# Mutational analysis of a minibinder interface

The target was a polymerase nucleotidyl transferase domain-containing protein from *Sphingobium*.

Target sequence: MKSEFEKAFSEAESRSFPPFLPTAQESTPFNSTPYVTNIAAIKAGAALADRAELMERFVETVEGLPDIAIRPVFALLGGSAIGPKIDPNDLDCVVFYEAIEGFNAGAIPDFQKLSRLRRIDLRLIPWDTDPILAAKALSYFSTLYVKNRNELNIVRGLVIVDVRQ

Starting binder sequence: DDELSDEELEELIDSLLPRVKTLLNEYSEYKKNEEEYKESGLDEEFISYFKRRMKILSSIVKDLNEAYPDNEEVQELAEFAKEVKDAI

The predicted pose of the binder on its target:
């Protein structure tokens, strides 16, 4: 299963993250958007290497979340950074999380604002409270991130990053 | 060009300062027990953890200082963060 995600991600990245890989006879969860990678592959430069500066900022953002008592589980990445654009300005991401002891939702707005200063347009969604909420949020952001209000003919991809270590 | 008001900037400083202070306090507690951790073989893991967290905080503070180089409170935060980073 992990090997299938890795193979599909590598091929998808080389093709600018299409909705489905064109080499597959049938679509599956493994060969279609969102394509799955993990934070270790990003840190090693094996995934999203064309976005190295944004990925460094993303990794630092995710690794800072424990400071506000948030355990990140996975992230959905989207927008122009996940696609063929040569020099995207920022990264759109939503991190699905578990709250740990000491969690105060009041800390989220300032954390998100600091992240935005560093080009990471961060949203934070609880993963462990309501599976319908989590499913709806994932679907909503998937739709939102592929939408291009200014460039209707450009296909934008989606990536899931497993950020559990 | 999304320039922060002075109030918004103060809120960000107030959110960062406790994170730096907490890290310094955790490091100080580690040092009180350092010999025990060395005997357990855990000291390298703790030092790596402190250095990684402080690197992240220092990078955030550096970016804030570059965006607001004339703000005295940001300058003070940057000086404090550098002192903590150097101590670890």
């Amino acid at each position: 299963m992990k090997s299938e995600f890795e193979k599909a991600f590598s091929e998808a990245e080389s093709r600018s993250f299409p909705p489905f890989l064109p080499t597959a006879q049938e679509s599956t969860p493994f060969n279609s958007t969102p394509y799955v990678t993990n934070i270790a592959a990003i840190k090693a430069g094996a995934a999203l290497a064309d976005r190295a500066e944004l990925m460094e900022r993303f990794v630092e953002t995710v690794e800072g979340l424990p400071d506000i008592a948030i355990r990140p589980v996975f992230a959905l990445l989207g927008g122009s950074a996940i696609g063929p654009k040569i020099d995207p300005n920022d990264l759109d991401c939503v991190v699905f999380y578990e709250a740990i002891e000491g969690f105060n939702a009041g800390a989220i707005p300032d954390f998100q604002k600091l992240s935005r200063l560093r080009r990471i347009d961060l949203r934070l969604i609880p993963w462990d409270t309501d599976p319908i909420l989590a499913a709806k949020a994932l679907s909503y952001f998937s739709t939102l991130y592929v939408k291009n209000r200014n460039e209707l003919n450009i296909v934008r991809g989606l990536v899931i990053v497993d950020v559990r270590q | 060009d999304d320039e922060l008001s002075d109030e918004e900037l103060e809120e960000l400083i107030d959110s960062l300062l406790p994170r730096v202070k907490t890290l310094l306090n955790e490091y100080s507690e580690y040092k009180k027990n350092e010999e025990e951790y060395k005997e357990s073989g855990l000291d390298e893991e703790f030092i790596s953890y402190f250095k990684r967290r402080m690197k992240i905080l220092s990078s955030i503070v550096k970016d804030l200082n570059e965006a607001y180089p004339d703000n005295e409170e940001v300058q003070e935060l940057a000086e404090f963060a550098k002192e903590v980073k150097d101590a670890i």

All structures and binding effects described here were inferred by computation, not observed experimentally.

## Trial 1. R53M and S59R

The mutations R53M and S59R, in helix 2 of the binder, were strongly disfavored by the calculation. Arg53 had formed a salt bridge with target Asp67, and Ser59 a hydrogen bond with target Arg118. The variant could not be placed reliably, perhaps because methionine cannot pair with an acid and Arg59 would bring positive charge near Arg118. The starting design remained the template.

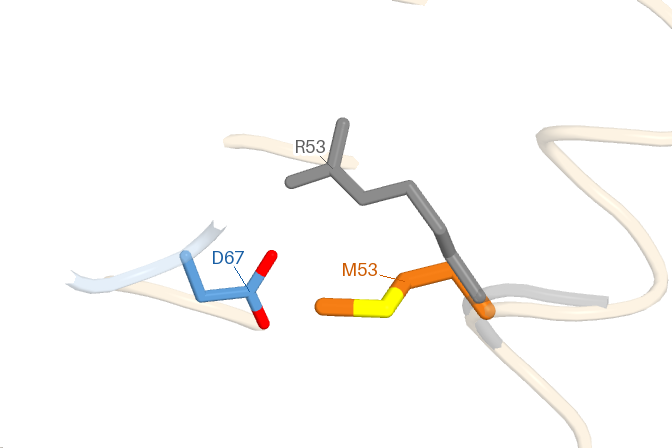
R53M overlaid on the template pose near target Asp67, with the old side chain in gray, the new one in orange and target residues in blue. Each close-up shows one of several predicted models, with close polar atoms joined by dashes; some don't hold up in repeat predictions, and the text doesn't count them.

## Trial 2. L16H and R19M

In helix 1, L16H with R19M was predicted to be severely damaging. Binder Leu16 had rested against target Leu114, while Arg19 had lain against target Phe111 and paired with Asp67. No dependable binding geometry emerged. A polar ring at a hydrophobic contact and the removal of a complementary charge were both plausible causes.

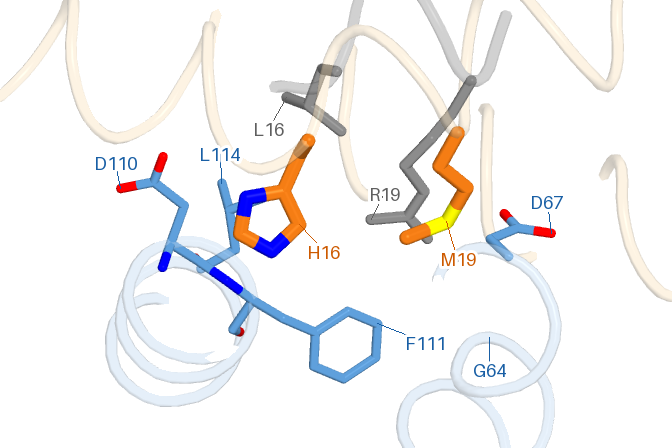
L16H and R19M superimposed on the template pose beside target Asp67, Phe111 and Leu114.

## Trial 3. L12W and S15N

Combining L12W and S15N made the modelled interaction much weaker. On binder helix 1, Leu12 had fitted against target Asp110, Lys113 and Leu114, with Ser15 also touching Asp110. Both replacements were larger and may have crowded this patch, although the variant's placement was too uncertain to show it.

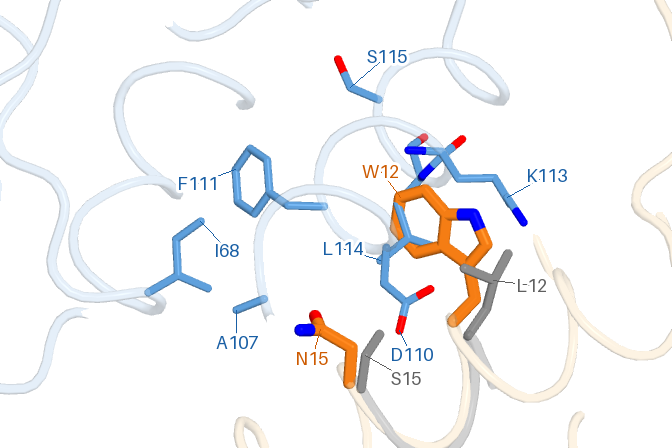
L12W and S15N laid onto the template pose around target Asp110, Lys113 and Leu114.

## Trial 4. L4Y and E11S

L4Y together with E11S was computed to be favorable. Leu4, in a binder loop, had made no persistent contact, whereas Tyr4 lay against target Lys113 and hydrogen-bonded to its backbone. In helix 1, Glu11 had sat near the similarly charged target Asp110, to which Ser11 now formed a hydrogen bond. The added anchor, the relief of repulsion or both could have explained the gain, and the variant became the template.

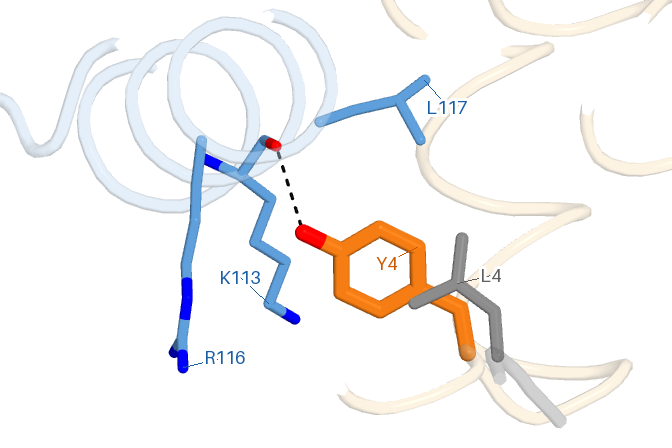
L4Y with target Lys113, Arg116 and Leu117.

## Trial 5. D2E and S59N

With D2E and S59N, the modelled interaction grew stronger. Binder loop residue Asp2 had only grazed target Arg116, and Glu2 had no lasting partner. In helix 2, the hydrogen bond from Ser59 to target Arg118 gave way to one from Asn59 to target Glu60. The longer amide may have reached a more suitable partner, but its effect was not isolated. Both mutations were carried forward.

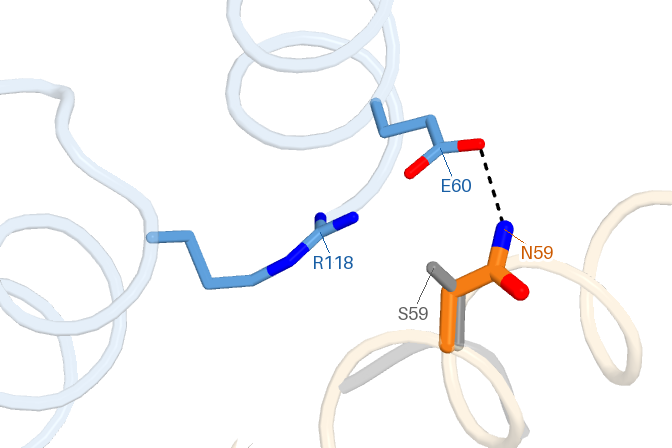
S59N with target Glu60 and Arg118.

## Trial 6. E2H and R52F

The pair E2H and R52F was computed to be highly unfavorable. Glu2 in the binder loop had no steady contact to lose, but Arg52 in helix 2 had formed a salt bridge with target Glu63. Offering that carboxylate a nonpolar ring seemed the likelier cause, though no trustworthy complex was obtained.

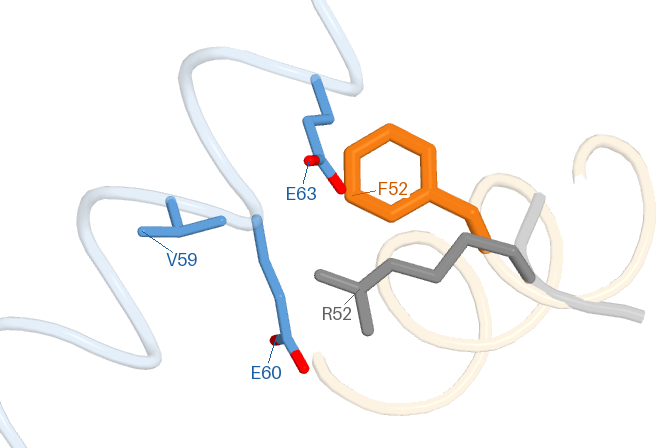
R52F overlaid on the template pose near target Val59, Glu60 and Glu63.

## Trial 7. R53A and L57I

The calculation heavily disfavored R53A with L57I, both in binder helix 2. Alanine removed the charge that Arg53 had presented to target Asp67, a residue that Leu57 had only brushed. The binding geometry was left unresolved. As in trial 1, the result suggested that this salt bridge mattered, although a second mutation was again present.

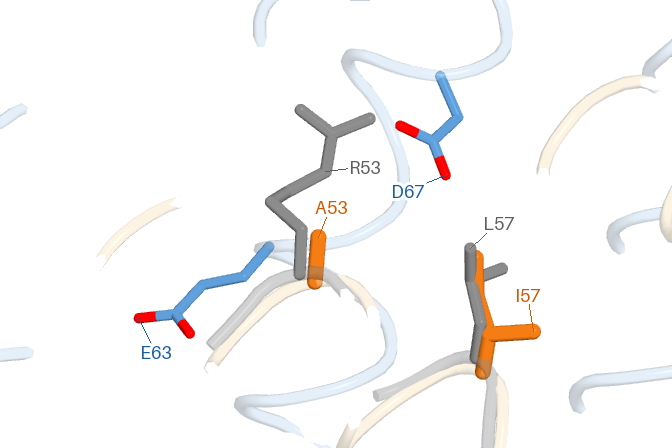
R53A and L57I placed on the template pose beside target Glu63 and Asp67.

## Trial 8. R19Y and D63Q

Introducing R19Y and D63Q greatly weakened the modelled interaction. Arg19 in binder helix 1 had paired with target Asp67, and Asp63 in helix 2 with target Arg57 and Arg118. The variant had no well-defined pose. Tyrosine and glutamine can form hydrogen bonds but are neutral, so lost charge complementarity was a reasonable explanation.

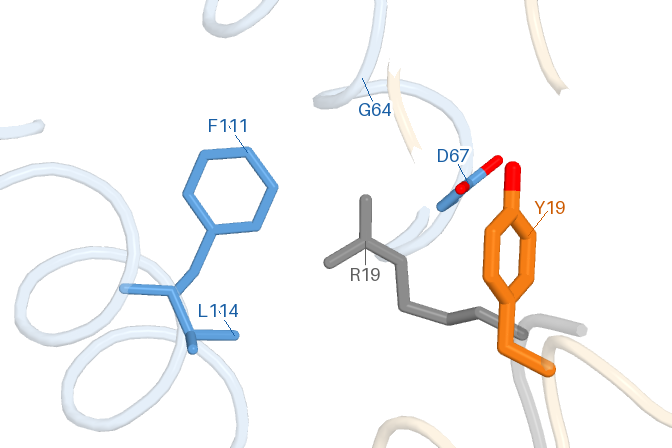
R19Y superimposed on the template pose near target Asp67, Phe111 and Leu114.

## Trial 9. R52H and I60E

R52H and I60E, in binder helix 2, were predicted to be damaging. His52 still reached target Glu63, but through a hydrogen bond in place of a salt bridge. Ile60 had contacted target Leu114 and Arg118, whereas Glu60 kept only Arg118. A new contact between binder Glu2 and target Arg116 apparently did not make up for the lost ion pair and hydrophobic packing.

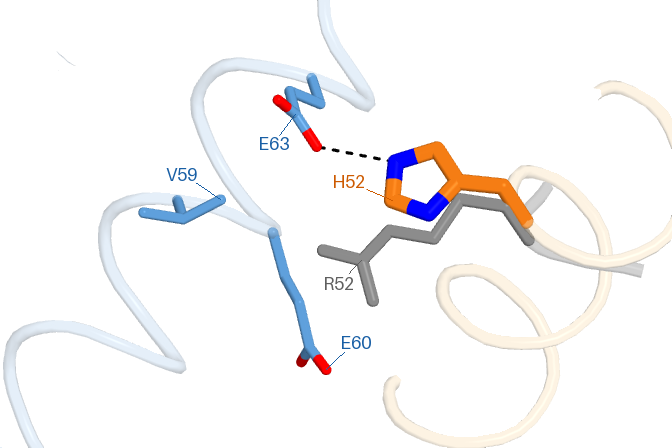
R52H with target Val59, Glu60 and Glu63.

## Trial 10. L12F and R53Y

The aromatic substitutions L12F and R53Y were strongly disfavored by the calculation. No reliable pose was found, leaving only the template's contacts as a guide. Phenylalanine may have been too bulky for the site of binder Leu12 against target Asp110, Lys113 and Leu114, and tyrosine could not reproduce the salt bridge from Arg53 to target Asp67.

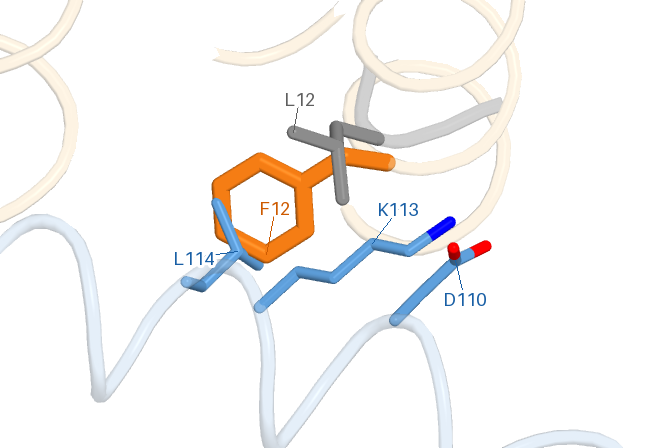
L12F laid onto the template pose against target Asp110, Lys113 and Leu114.

## Trial 11. L12I and L57I

L12I and L57I, in binder helices 1 and 2 respectively, were computed to be unfavorable. Like the leucines before them, Ile12 met target Asp110, Lys113 and Leu114, and Ile57 scarcely reached target Asp67. The contacts therefore did not explain the result. One possibility was that β-branched isoleucine suited the helices less well than leucine.

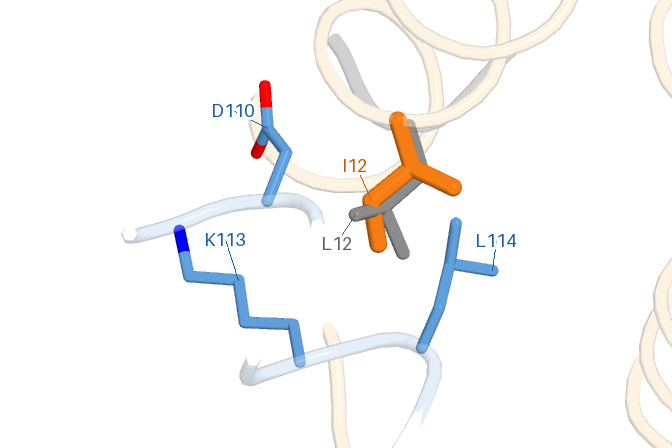
L12I with target Asp110, Lys113 and Leu114.

## Trial 12. R52D and L64Y

The modelled interaction became far weaker with R52D and L64Y in binder helix 2. Arg52 had paired with target Glu63, and Leu64 had leaned on target Leu117. Reversing the charge at position 52 probably turned attraction into repulsion. Without a credible model of the complex, the part played by tyrosine remained unknown.

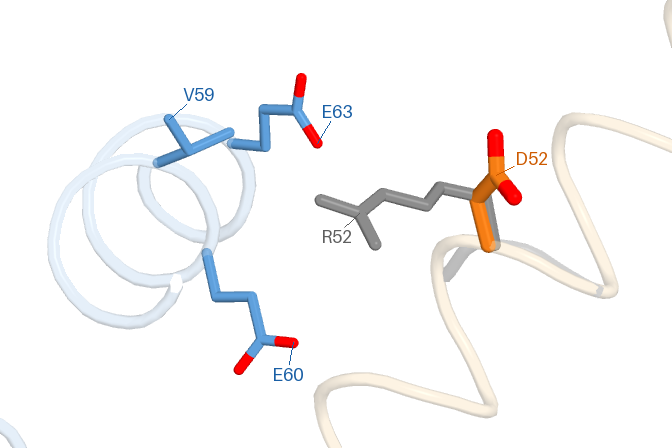
R52D overlaid on the template pose beside target Val59, Glu60 and Glu63.

## Trial 13. S11R and S15P

S11R with S15P was predicted to be highly damaging. Both serines of binder helix 1 had engaged target Asp110, Ser11 by a hydrogen bond and Ser15 by packing. Arginine might in principle pair with that acid, but proline lacks a backbone amide hydrogen and could have distorted the helix. The variant's position was too uncertain to settle either point.

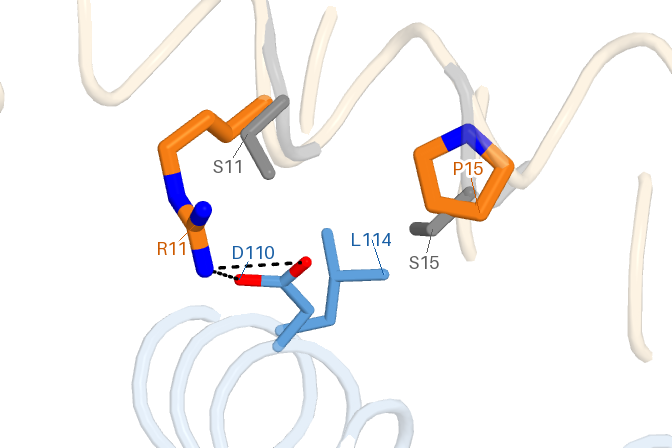
S11R and S15P with target Asp110 and Leu114.

## Trial 14. R52Y and I56A

In binder helix 2, R52Y and I56A were computed to be very unfavorable. Tyr52 still touched target Glu63, but without the salt bridge. Ile56 had spanned target Glu60 and Glu63, while the smaller Ala56 reached only Glu60. Charge pairing and surface coverage were thus reduced together, and either loss may have contributed.

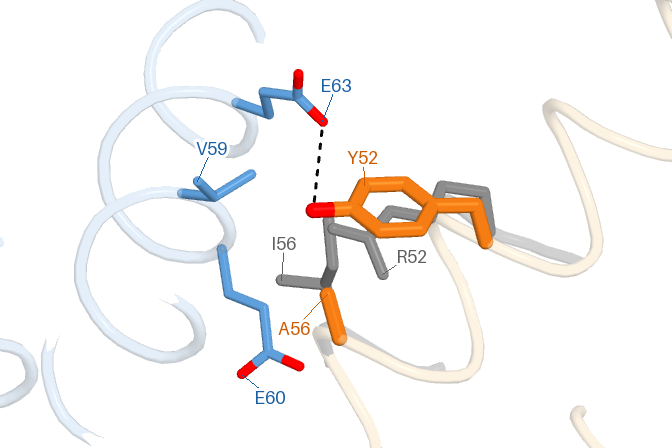
R52Y and I56A with target Val59, Glu60 and Glu63.

## Trial 15. I13V and L64F

I13V and L64F were predicted to be advantageous relative to the template from trial 5. Neither Ile13 nor Val13, in binder helix 1, contacted the target consistently. In helix 2, Leu64 had met only target Leu117, whereas Phe64 covered Leu114 as well, and binder Tyr4 gained a contact with Leu117. Fuller burial of these leucines was the likely benefit, although an indirect effect of Val13 could not be excluded. Both mutations were retained.

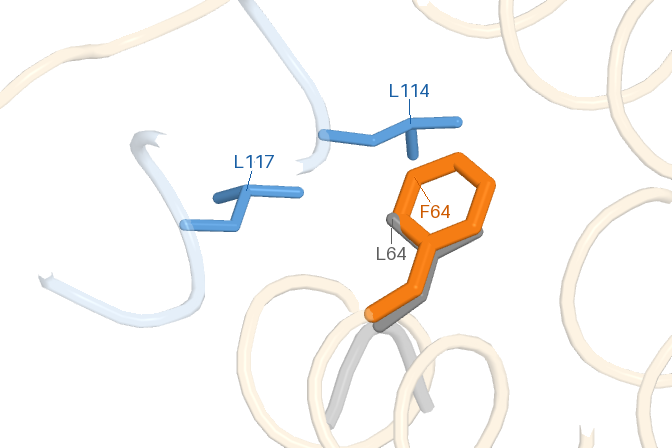
L64F with target Leu114 and Leu117.

## The final design and the target's preferences

The best design came from trial 15 and carried D2E, L4Y, E11S, I13V, S59N and L64F. The calculation strongly favored it over the starting binder, and its interface was predicted with confidence.

Final binder sequence: DEEYSDEELESLVDSLLPRVKTLLNEYSEYKKNEEEYKESGLDEEFISYFKRRMKILSNIVKDFNEAYPDNEEVQELAEFAKEVKDAI

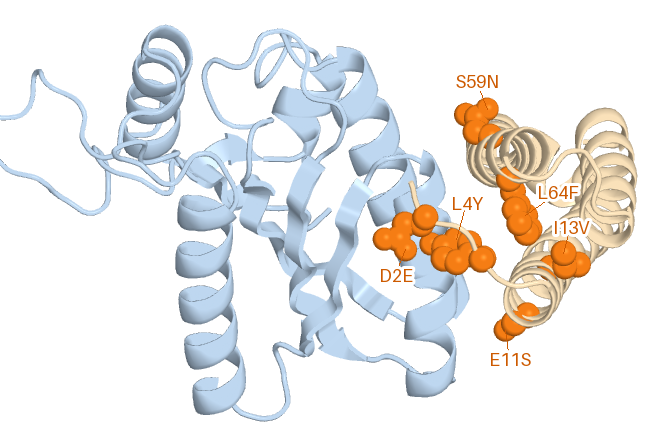
The final complex, with the target in pale blue, the binder in pale orange and the side chains that differ from the start as orange spheres.

The predictions favored a binder that covered target Leu114 and Leu117 with nonpolar side chains, here Leu12, Leu16, Ile60 and Phe64. Binder Tyr4 extended this cover and hydrogen-bonded to the backbone of target Lys113, while Ile56 supplied aliphatic bulk against target Glu60 and Glu63.

Around this patch, the favored designs matched the target's charges. Binder Arg19 and Arg53 paired with target Asp67, and Arg52 with target Glu63. Among the binder's acids, Asp1 met target Arg116, Glu8 met Lys113, and Asp63 met Arg57 and Arg118. Neutral hydrogen-bonding residues suited binder positions 11 and 59, with serine facing target Asp110 and asparagine facing target Glu60.

The predictions argued against replacing the binder's interface arginines, exchanging Leu12 for an aromatic or β-branched residue, or placing an acid beside target Asp110. More tentatively, they disfavored polar residues at binder positions 16 and 60, a smaller residue at 56, a neutral one at 63 and proline at 15. Because every trial changed a pair of residues, each preference for a single position remained an inference.